Side-chain changes in a minibinder against SecB

The target was preprotein translocase subunit SecB from Burkholderiaceae.

Target sequence: MNNEALNKVLDHLHVQAVYPTRIAGEVAPWFDRRQTFDSFTRVNWMTSEVSAEEIQFSNPAGDQVLYLLKFLAKTRTSIVRSGDVSVPGDQEELNESDIVLALNVDFAVEYAVIGCKPEELNPEGMAEFATHNMPYHLWPYYRQTVQDLALRMQVPIPTIPSFRVNESHQPKKK

Starting binder sequence: HQIVDLDGLSRAEFDELKRRVAKYNINVIGLPLGKDGGLYALVDGDDEDVEIVKRLADEVLAES

Computed backbone of the complex, before any changes:
Amino acid sequence: MNNEALNKVLDHLHVQAVYPTRIAGEVAPWFDRRQTFDSFTRVNWMTSEVSAEEIQFSNPAGDQVLYLLKFLAKTRTSIVRSGDVSVPGDQEELNESDIVLALNVDFAVEYAVIGCKPEELNPEGMAEFATHNMPYHLWPYYRQTVQDLALRMQVPIPTIPSFRVNESHQPKKK
Amino acid sequence: HQIVDLDGLSRAEFDELKRRVAKYNINVIGLPLGKDGGLYALVDGDDEDVEIVKRLADEVLAES
Repeated sequence: MNNEALNKVLDHLHVQAVYPTRIAGEVAPWFDRRQTFDSFTRVNWMTSEVSAEEIQFSNPAGDQVLYLLKFLAKTRTSIVRSGDVSVPGDQEELNESDIVLALNVDFAVEYAVIGCKPEELNPEGMAEFATHNMPYHLWPYYRQTVQDLALRMQVPIPTIPSFRVNESHQPKKK
Repeated sequence: HQIVDLDGLSRAEFDELKRRVAKYNINVIGLPLGKDGGLYALVDGDDEDVEIVKRLADEVLAES
């Protein structure tokens, strides 16, 4: 972690909202909610876009400008029956016939930019922020959303691990 | 994430770069910094991935 670079942006970025923008999911048609099974959870996520927005508004004190920075994050959560075989490594492909539930949830993470304009933000500091702070703010909302959806779909509530930087990538193809 | 200064790529050139790096399973995200003279990209990858992004960016610029 480059703390010097991160400190150049921290006081400028104030989380305003974290919310889903797309929810898509499917329970396998063969799944029987009444049967117990051994399972594991596979989580993948990535940042898909970063954008800036300027909002102009008027109030009794005069005209005001709000600068926003929005991260779009894609997440995919798979609940997979494990059976008698070893659980695949994080980088190994899943057997699609074993997937009980696949959830794709996209999130927006919005920040107010205070004390500067978005174009003035330090690039190295933004790289550190995107690596550490943005996903730290996202993770509780992601966990709650996925667990609530699994419950509503009558699939056992998955255990979502704590955020770790090394698990933020989609598996690379060989 | 690592940062790459994409020195003068237009939005169309950046979109083309994004298509090319996808073949290497590399995610590149444009930052809304450097409004008039530069484009910074977040590269979610190692040093080898960054070098691939830089090489492909140079190729895209050369073809313009």

All structures and shifts in binding described here were predicted by computation, and none was measured.

The first candidate combined K18→L in the binder's first helix with D46→N in a loop. Predicted binding was weaker, and the starting design remained the running best. Binder K18 had only grazed target S48, whereas D46 had formed a salt bridge with target K172. The candidate could not be placed reliably. Losing the charge pair was a plausible cause, but neither change was tested alone.

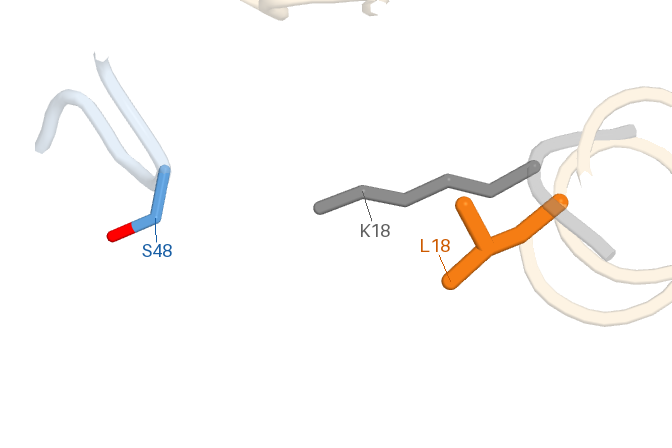
K18→L beside target S48, overlaid on the earlier pose, with the old side chain in gray, the new one in orange and the target in blue. These views use one predicted model apiece and draw its polar contacts as dashes; the discussion ignores those that don't recur across predictions.

L42→P in the binder's third strand came with D44→K in the following loop, and computed binding went down sharply. Binder L42 had rested against target A127, and D44 had hydrogen-bonded to target H169. No dependable pose emerged. Proline may have disrupted the strand's backbone, and the reversed charge at position 44 may also have hurt.

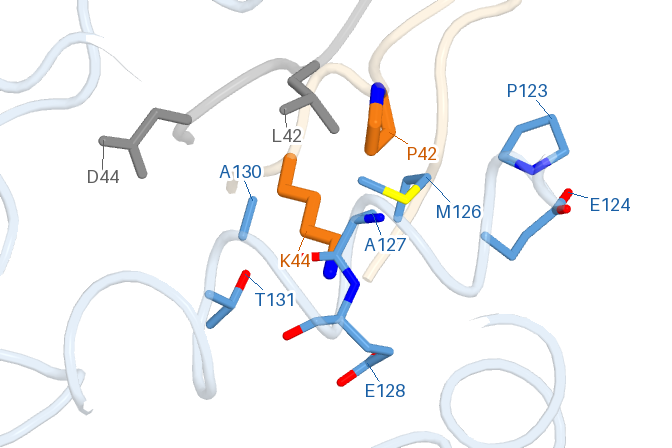
L42→P and D44→K, overlaid on the earlier pose, with target residues including A127, A130 and T131.

With L33→A and L42→E, the binder was predicted to bind far more weakly. Its loop residue L33 had lain against target E119 and P123, and L42 against target A127. The new contacts were uncertain, but shortening one leucine and replacing the other with an acid probably removed useful nonpolar packing.

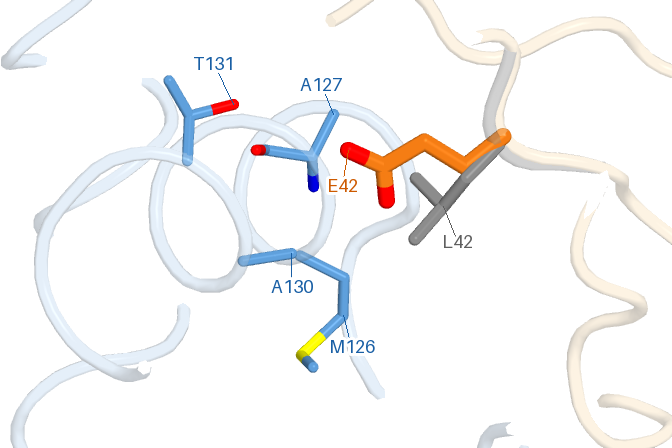
L42→E, overlaid on the earlier pose, near target M126, A127, A130 and T131.

The loop change N25→D made the modelled interaction much stronger, and this candidate became the running best. Binder N25 had hydrogen-bonded to the backbone of target P171, while D25 held no steady contact. Elsewhere, binder L33 gained packing against target L121 and M126. Binder H1 moved its packing from target A130 to T131 and lost a backbone hydrogen bond to T131, and binder I29 left target S48. Attraction between the new negative charge and the nearby target lysines K172 and K173 could have helped, although no direct contact established this.

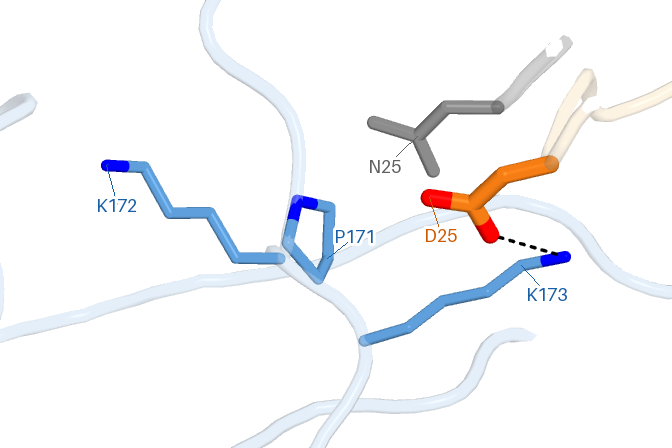
N25→D with target P171, K172 and K173.

Next came L31→F in the binder's second strand, and the modelled interface deteriorated badly. The leucine had contacted target V50, but the phenylalanine version had no trustworthy placement. The larger ring may have been hard to accommodate in this version of the binder.

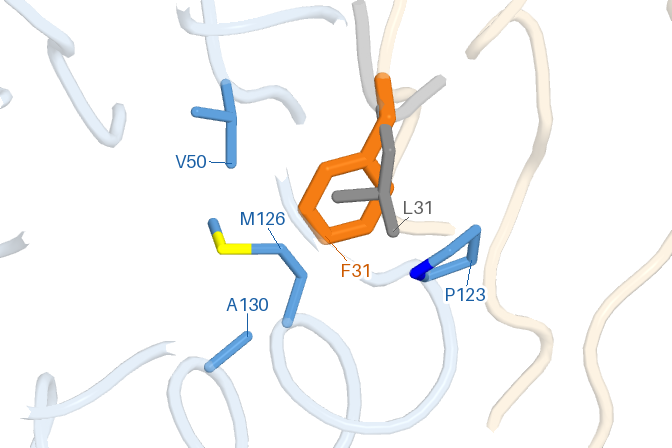
L31→F among target V50, P123, M126 and A130.

After D44→N, predicted binding was much weaker. In the running best, binder D44 only brushed target M46, and N44 was similarly marginal against target Q170. The losses lay elsewhere: binder N27 gave up its contact with target M46 and its hydrogen bond to the backbone of target T47, and binder I29 lost target E49. This suggested that a small loop change had loosened the fit along the target's strand.

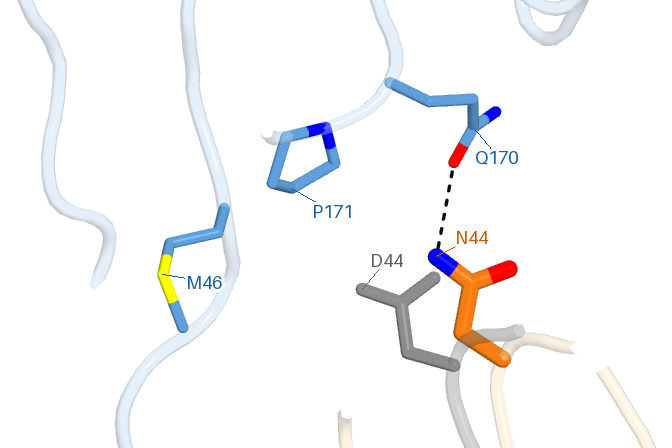
D44→N with target M46, Q170 and P171.

A candidate pairing I29→T with D44→Y was predicted to bind far more weakly. Binder I29, in the second strand, had covered target T47, E49 and V50, while D44 had made little contact. No reliable complex was obtained. A smaller, more polar threonine might have covered that stretch poorly, but the pair alone could not show which change was responsible.

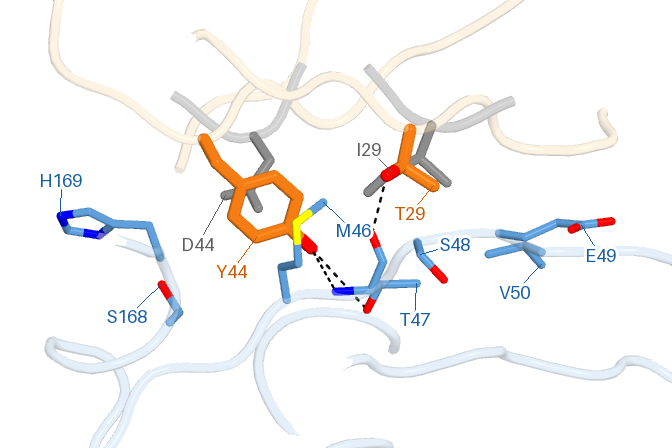
I29→T and D44→Y with target M46 through V50, S168 and H169.

With D44→E, computed binding went down. Glutamate kept the charge and added reach, yet it found no stable partner in place of aspartate's faint contact with target M46. The contacts did not explain the decline.

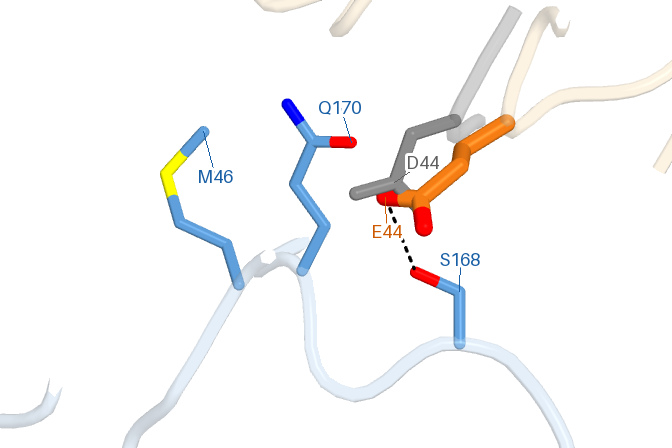
D44→E near target M46, S168 and Q170.

P32→A, in the binder's second strand, made the modelled interaction much weaker. The proline had sat against target V50, S51 and A52, and the alanine version could not be positioned with any certainty. Alanine offers less surface and leaves the backbone more flexible, so the change may have cost both the packing and the shape of the adjoining loop.

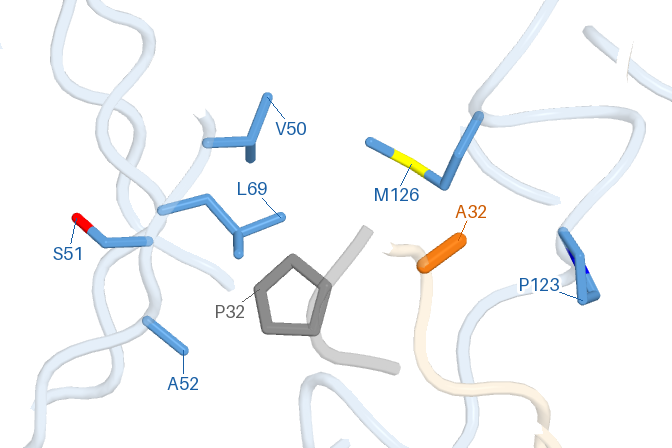
P32→A, overlaid on the earlier pose, with target residues including V50, S51, A52 and L69.

D44→Y was then made alone, and the modelled interface improved. It joined D25 in the running best. Where aspartate had hardly reached the target, binder Y44 both hydrogen-bonded to and packed against target T131, a plausible benefit of a broad ring carrying a hydroxyl. Binder K18 also gained a hydrogen bond to the backbone of target S48, and binder L31 reached target M126. In exchange, binder H1 lost its hydrogen bond to target T131, and binder I3 and N27 lost packing against target A127 and M46, respectively. The result pointed to I29→T as the harmful member of the earlier pair.

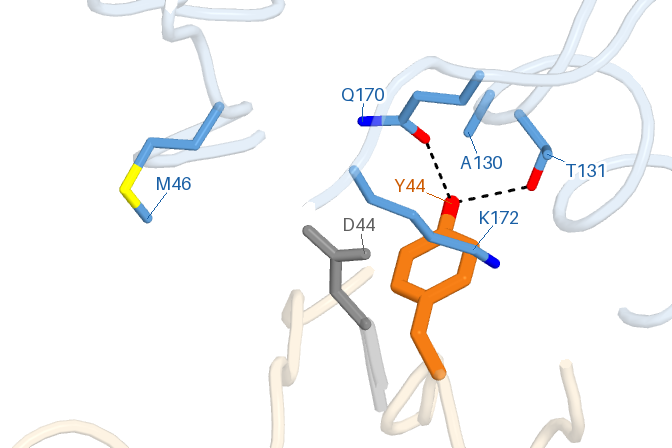
D44→Y with target M46, A130, T131, Q170 and K172.

L31→F was tried again, now alongside Y44, and predicted binding was weaker. Binder F31 kept the leucine's contacts with target V50 and M126 and added target F71, but the binder shifted. Its L33 traded target L121 for P118, its P32 left target A52, and its K18 lost the hydrogen bond to target S48. The new aromatic contact apparently did not make up for the rearrangement around it.

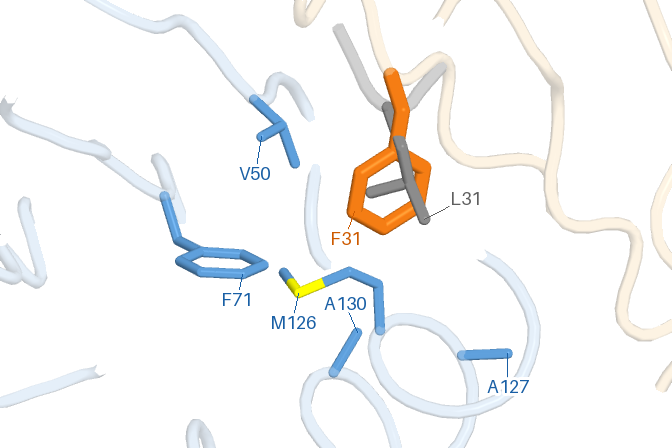
L31→F among target V50, F71, M126, A127 and A130.

When H1→N and L33→F were combined, computed binding went down steeply. Binder H1 had touched target A127 and T131 and hydrogen-bonded to target E128, while binder L33 had nestled against target L121, P123 and M126. The candidate had no credible pose, so the loss of histidine's contacts could not be separated from possible crowding by the phenylalanine.

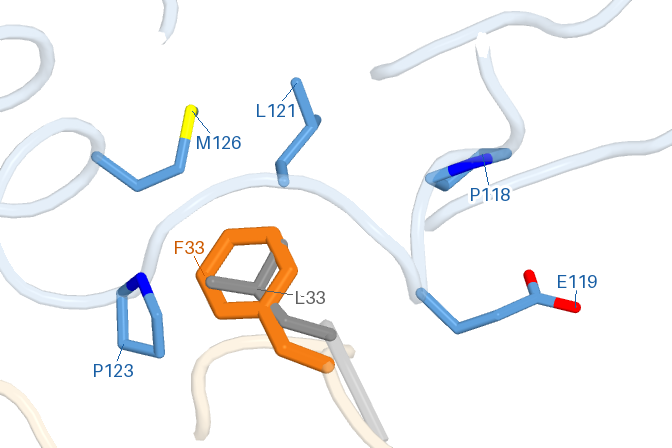
L33→F with target P118, E119, L121, P123 and M126.

The next candidate carried N27→E and L31→E and was predicted to bind much more weakly. Binder N27, in a loop, had scarcely met target M46, but L31 had been seated against target V50 and M126. Where the two glutamates would lie was unresolved. Burying a charge against those nonpolar residues seemed the likelier penalty, though neither change was isolated.

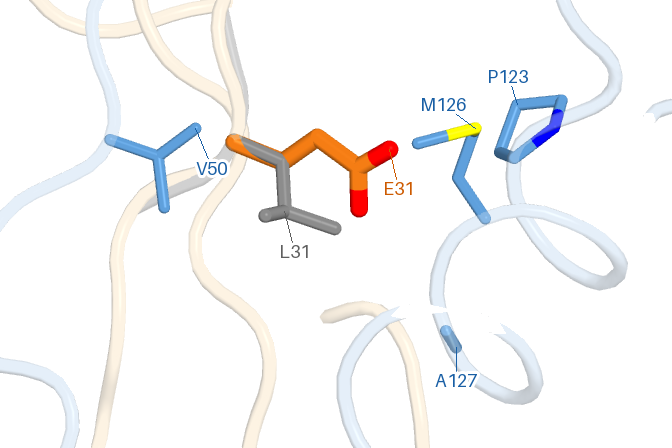
L31→E, overlaid on the earlier pose, near target V50, P123, M126 and A127.

L42→S together with Y44→N made the modelled interface deteriorate severely. Binder L42 had covered target A127, and Y44 had supplied packing and a hydrogen bond at target T131. No firm placement was found for the new side chains. Both were shorter and polar, and probably left this face of the target's helix poorly covered.

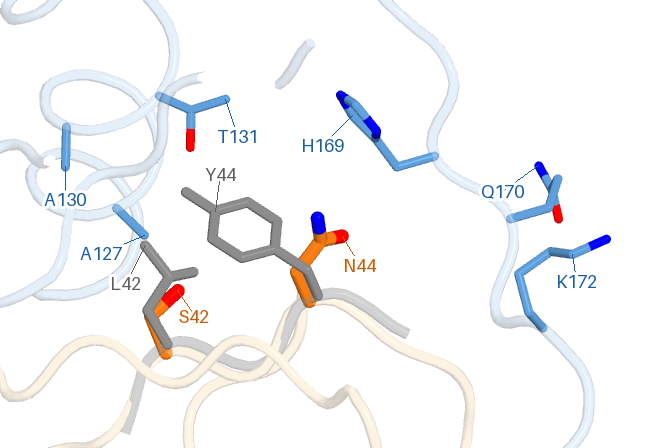
L42→S and Y44→N with target residues including A127, A130 and T131.

With the neighbouring second-strand changes G30→F and L31→F, computed binding went up, and both were carried into the running best. Binder F31 again added target F71 to the leucine's contacts with V50 and M126, while F30, like the glycine, only skimmed target V50. The binder shifted, and its K18 exchanged the hydrogen bond to target S48 for a salt bridge with target E49. Binder L33 gained target P118, and binder P32 lost target S51 and A52. Since L31→F alone had weakened predicted binding in the same design, G30→F made the difference in this pairing. Replacing a flexible glycine may have steadied the strand that presented F31, but G30→F was never tested by itself.

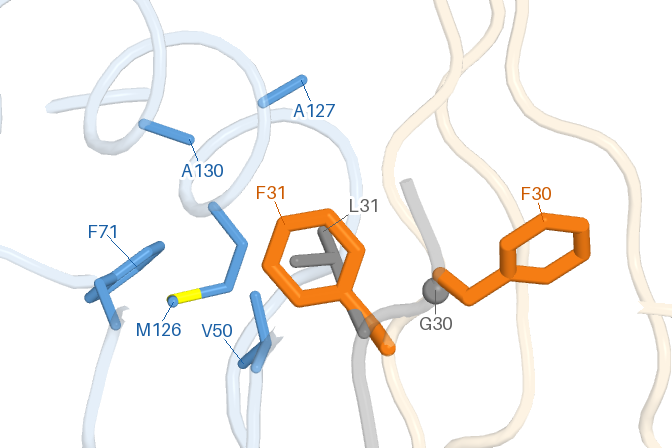
G30→F and L31→F with target V50, F71, M126, A127 and A130.

For L33→I paired with Y44→V, predicted binding was far weaker. Binder L33 had contacted target P118 and formed a backbone-to-backbone hydrogen bond with target E119. I33 touched target A52, P118 and E119 but lacked that bond. Binder V44 hardly reached target T131 and had no hydroxyl to offer it. Binder F30 gained a backbone hydrogen bond with target V50, while F31 lost target F71. The lost hydrogen bonds and aromatic contact probably outweighed the gains, though each change's share was unknown.

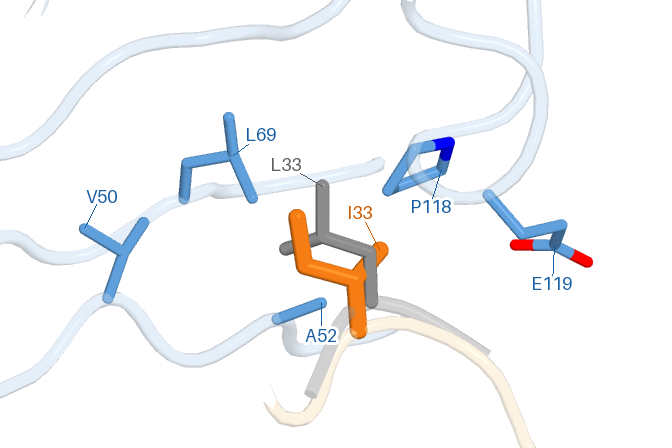
L33→I with target V50, A52, L69, P118 and E119.

V28→I, in the binder's second strand, left computed binding about the same, and the running best kept valine. Binder V28 had faintly touched target T47, and I28 was just as peripheral near target Q170. Binder I3 picked up target A127 without evident benefit. One extra carbon at this marginal position seemed to matter little.

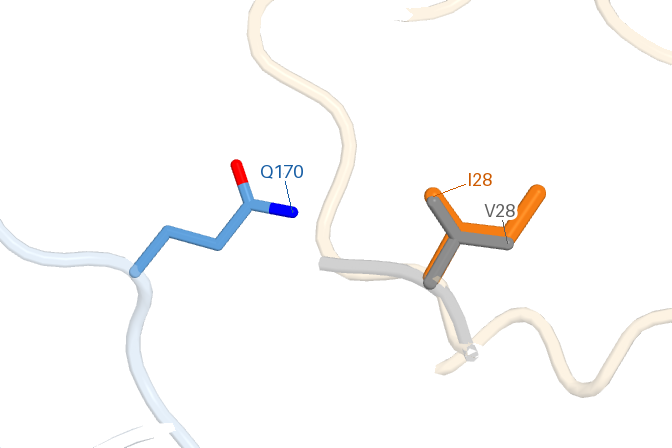
V28→I beside target Q170.

L33→F was made on its own, and the modelled interaction got much weaker. Binder F33 spread over target A52, L69, P118 and E119, but the leucine's backbone hydrogen bond with target E119 disappeared. Binder I3 gained target A127 as binder H1 lost it, and binder Y44 gained target E167. As with isoleucine, touching more residues did not mean a better fit, and leucine's shape may have let the loop's backbone sit more favourably.

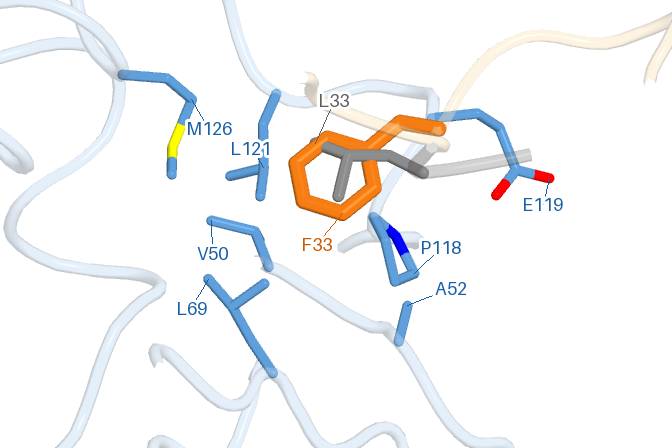
L33→F with target residues including A52, L69, P118 and E119.

The best design overall carried N25→D, G30→F, L31→F and D44→Y. It was predicted to bind far more tightly than the starting binder, and its interface was modelled with confidence.

Final binder sequence: HQIVDLDGLSRAEFDELKRRVAKYDINVIFFPLGKDGGLYALVYGDDEDVEIVKRLADEVLAES

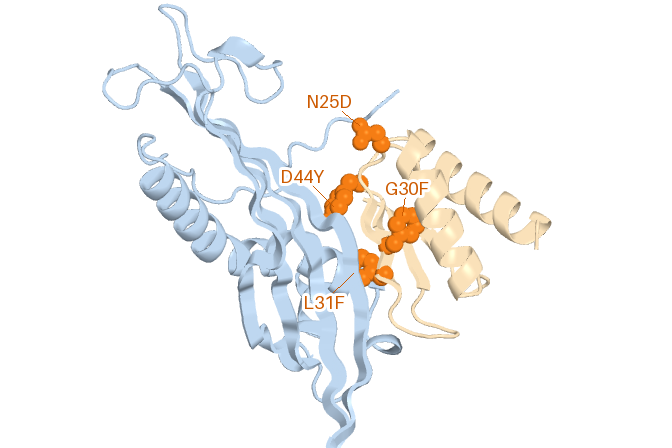
The whole final complex, with the target in pale blue, the binder in pale orange and the changed side chains D25, F30, F31 and Y44 as orange spheres.

The predictions favored a largely nonpolar binder face spanning the target's strand around V50 and its helix from P123 to T131. At the centre, binder F31 met target V50, F71 and M126, but it outdid leucine only when phenylalanine also replaced glycine at position 30. On either side, the preferred residues were isoleucine at 29, against target T47, and proline at 32, against target V50. Position 33 did best with leucine, touching target P118 with its backbone bonded to target E119. Along the target's helix, the predictions favored leucine at 42 against A127 and tyrosine at 44 for both packing and hydrogen bonding at T131. Binder H1, I3 and Y40 completed the coverage of that helix.

At the rim, the predictions favored complementary charges, with binder D25 beside target K173 and binder K18 paired with target E49. They argued against threonine at 29, alanine at 32, phenylalanine at 33, and asparagine or glutamate at 44. Candidates with an acid at 31, alanine or isoleucine at 33, proline, glutamate or serine at 42, or lysine or valine at 44 also fared poorly, although those changes came only in pairs. Extra contacts were not favored when they came at the cost of existing hydrogen bonds with too little in return.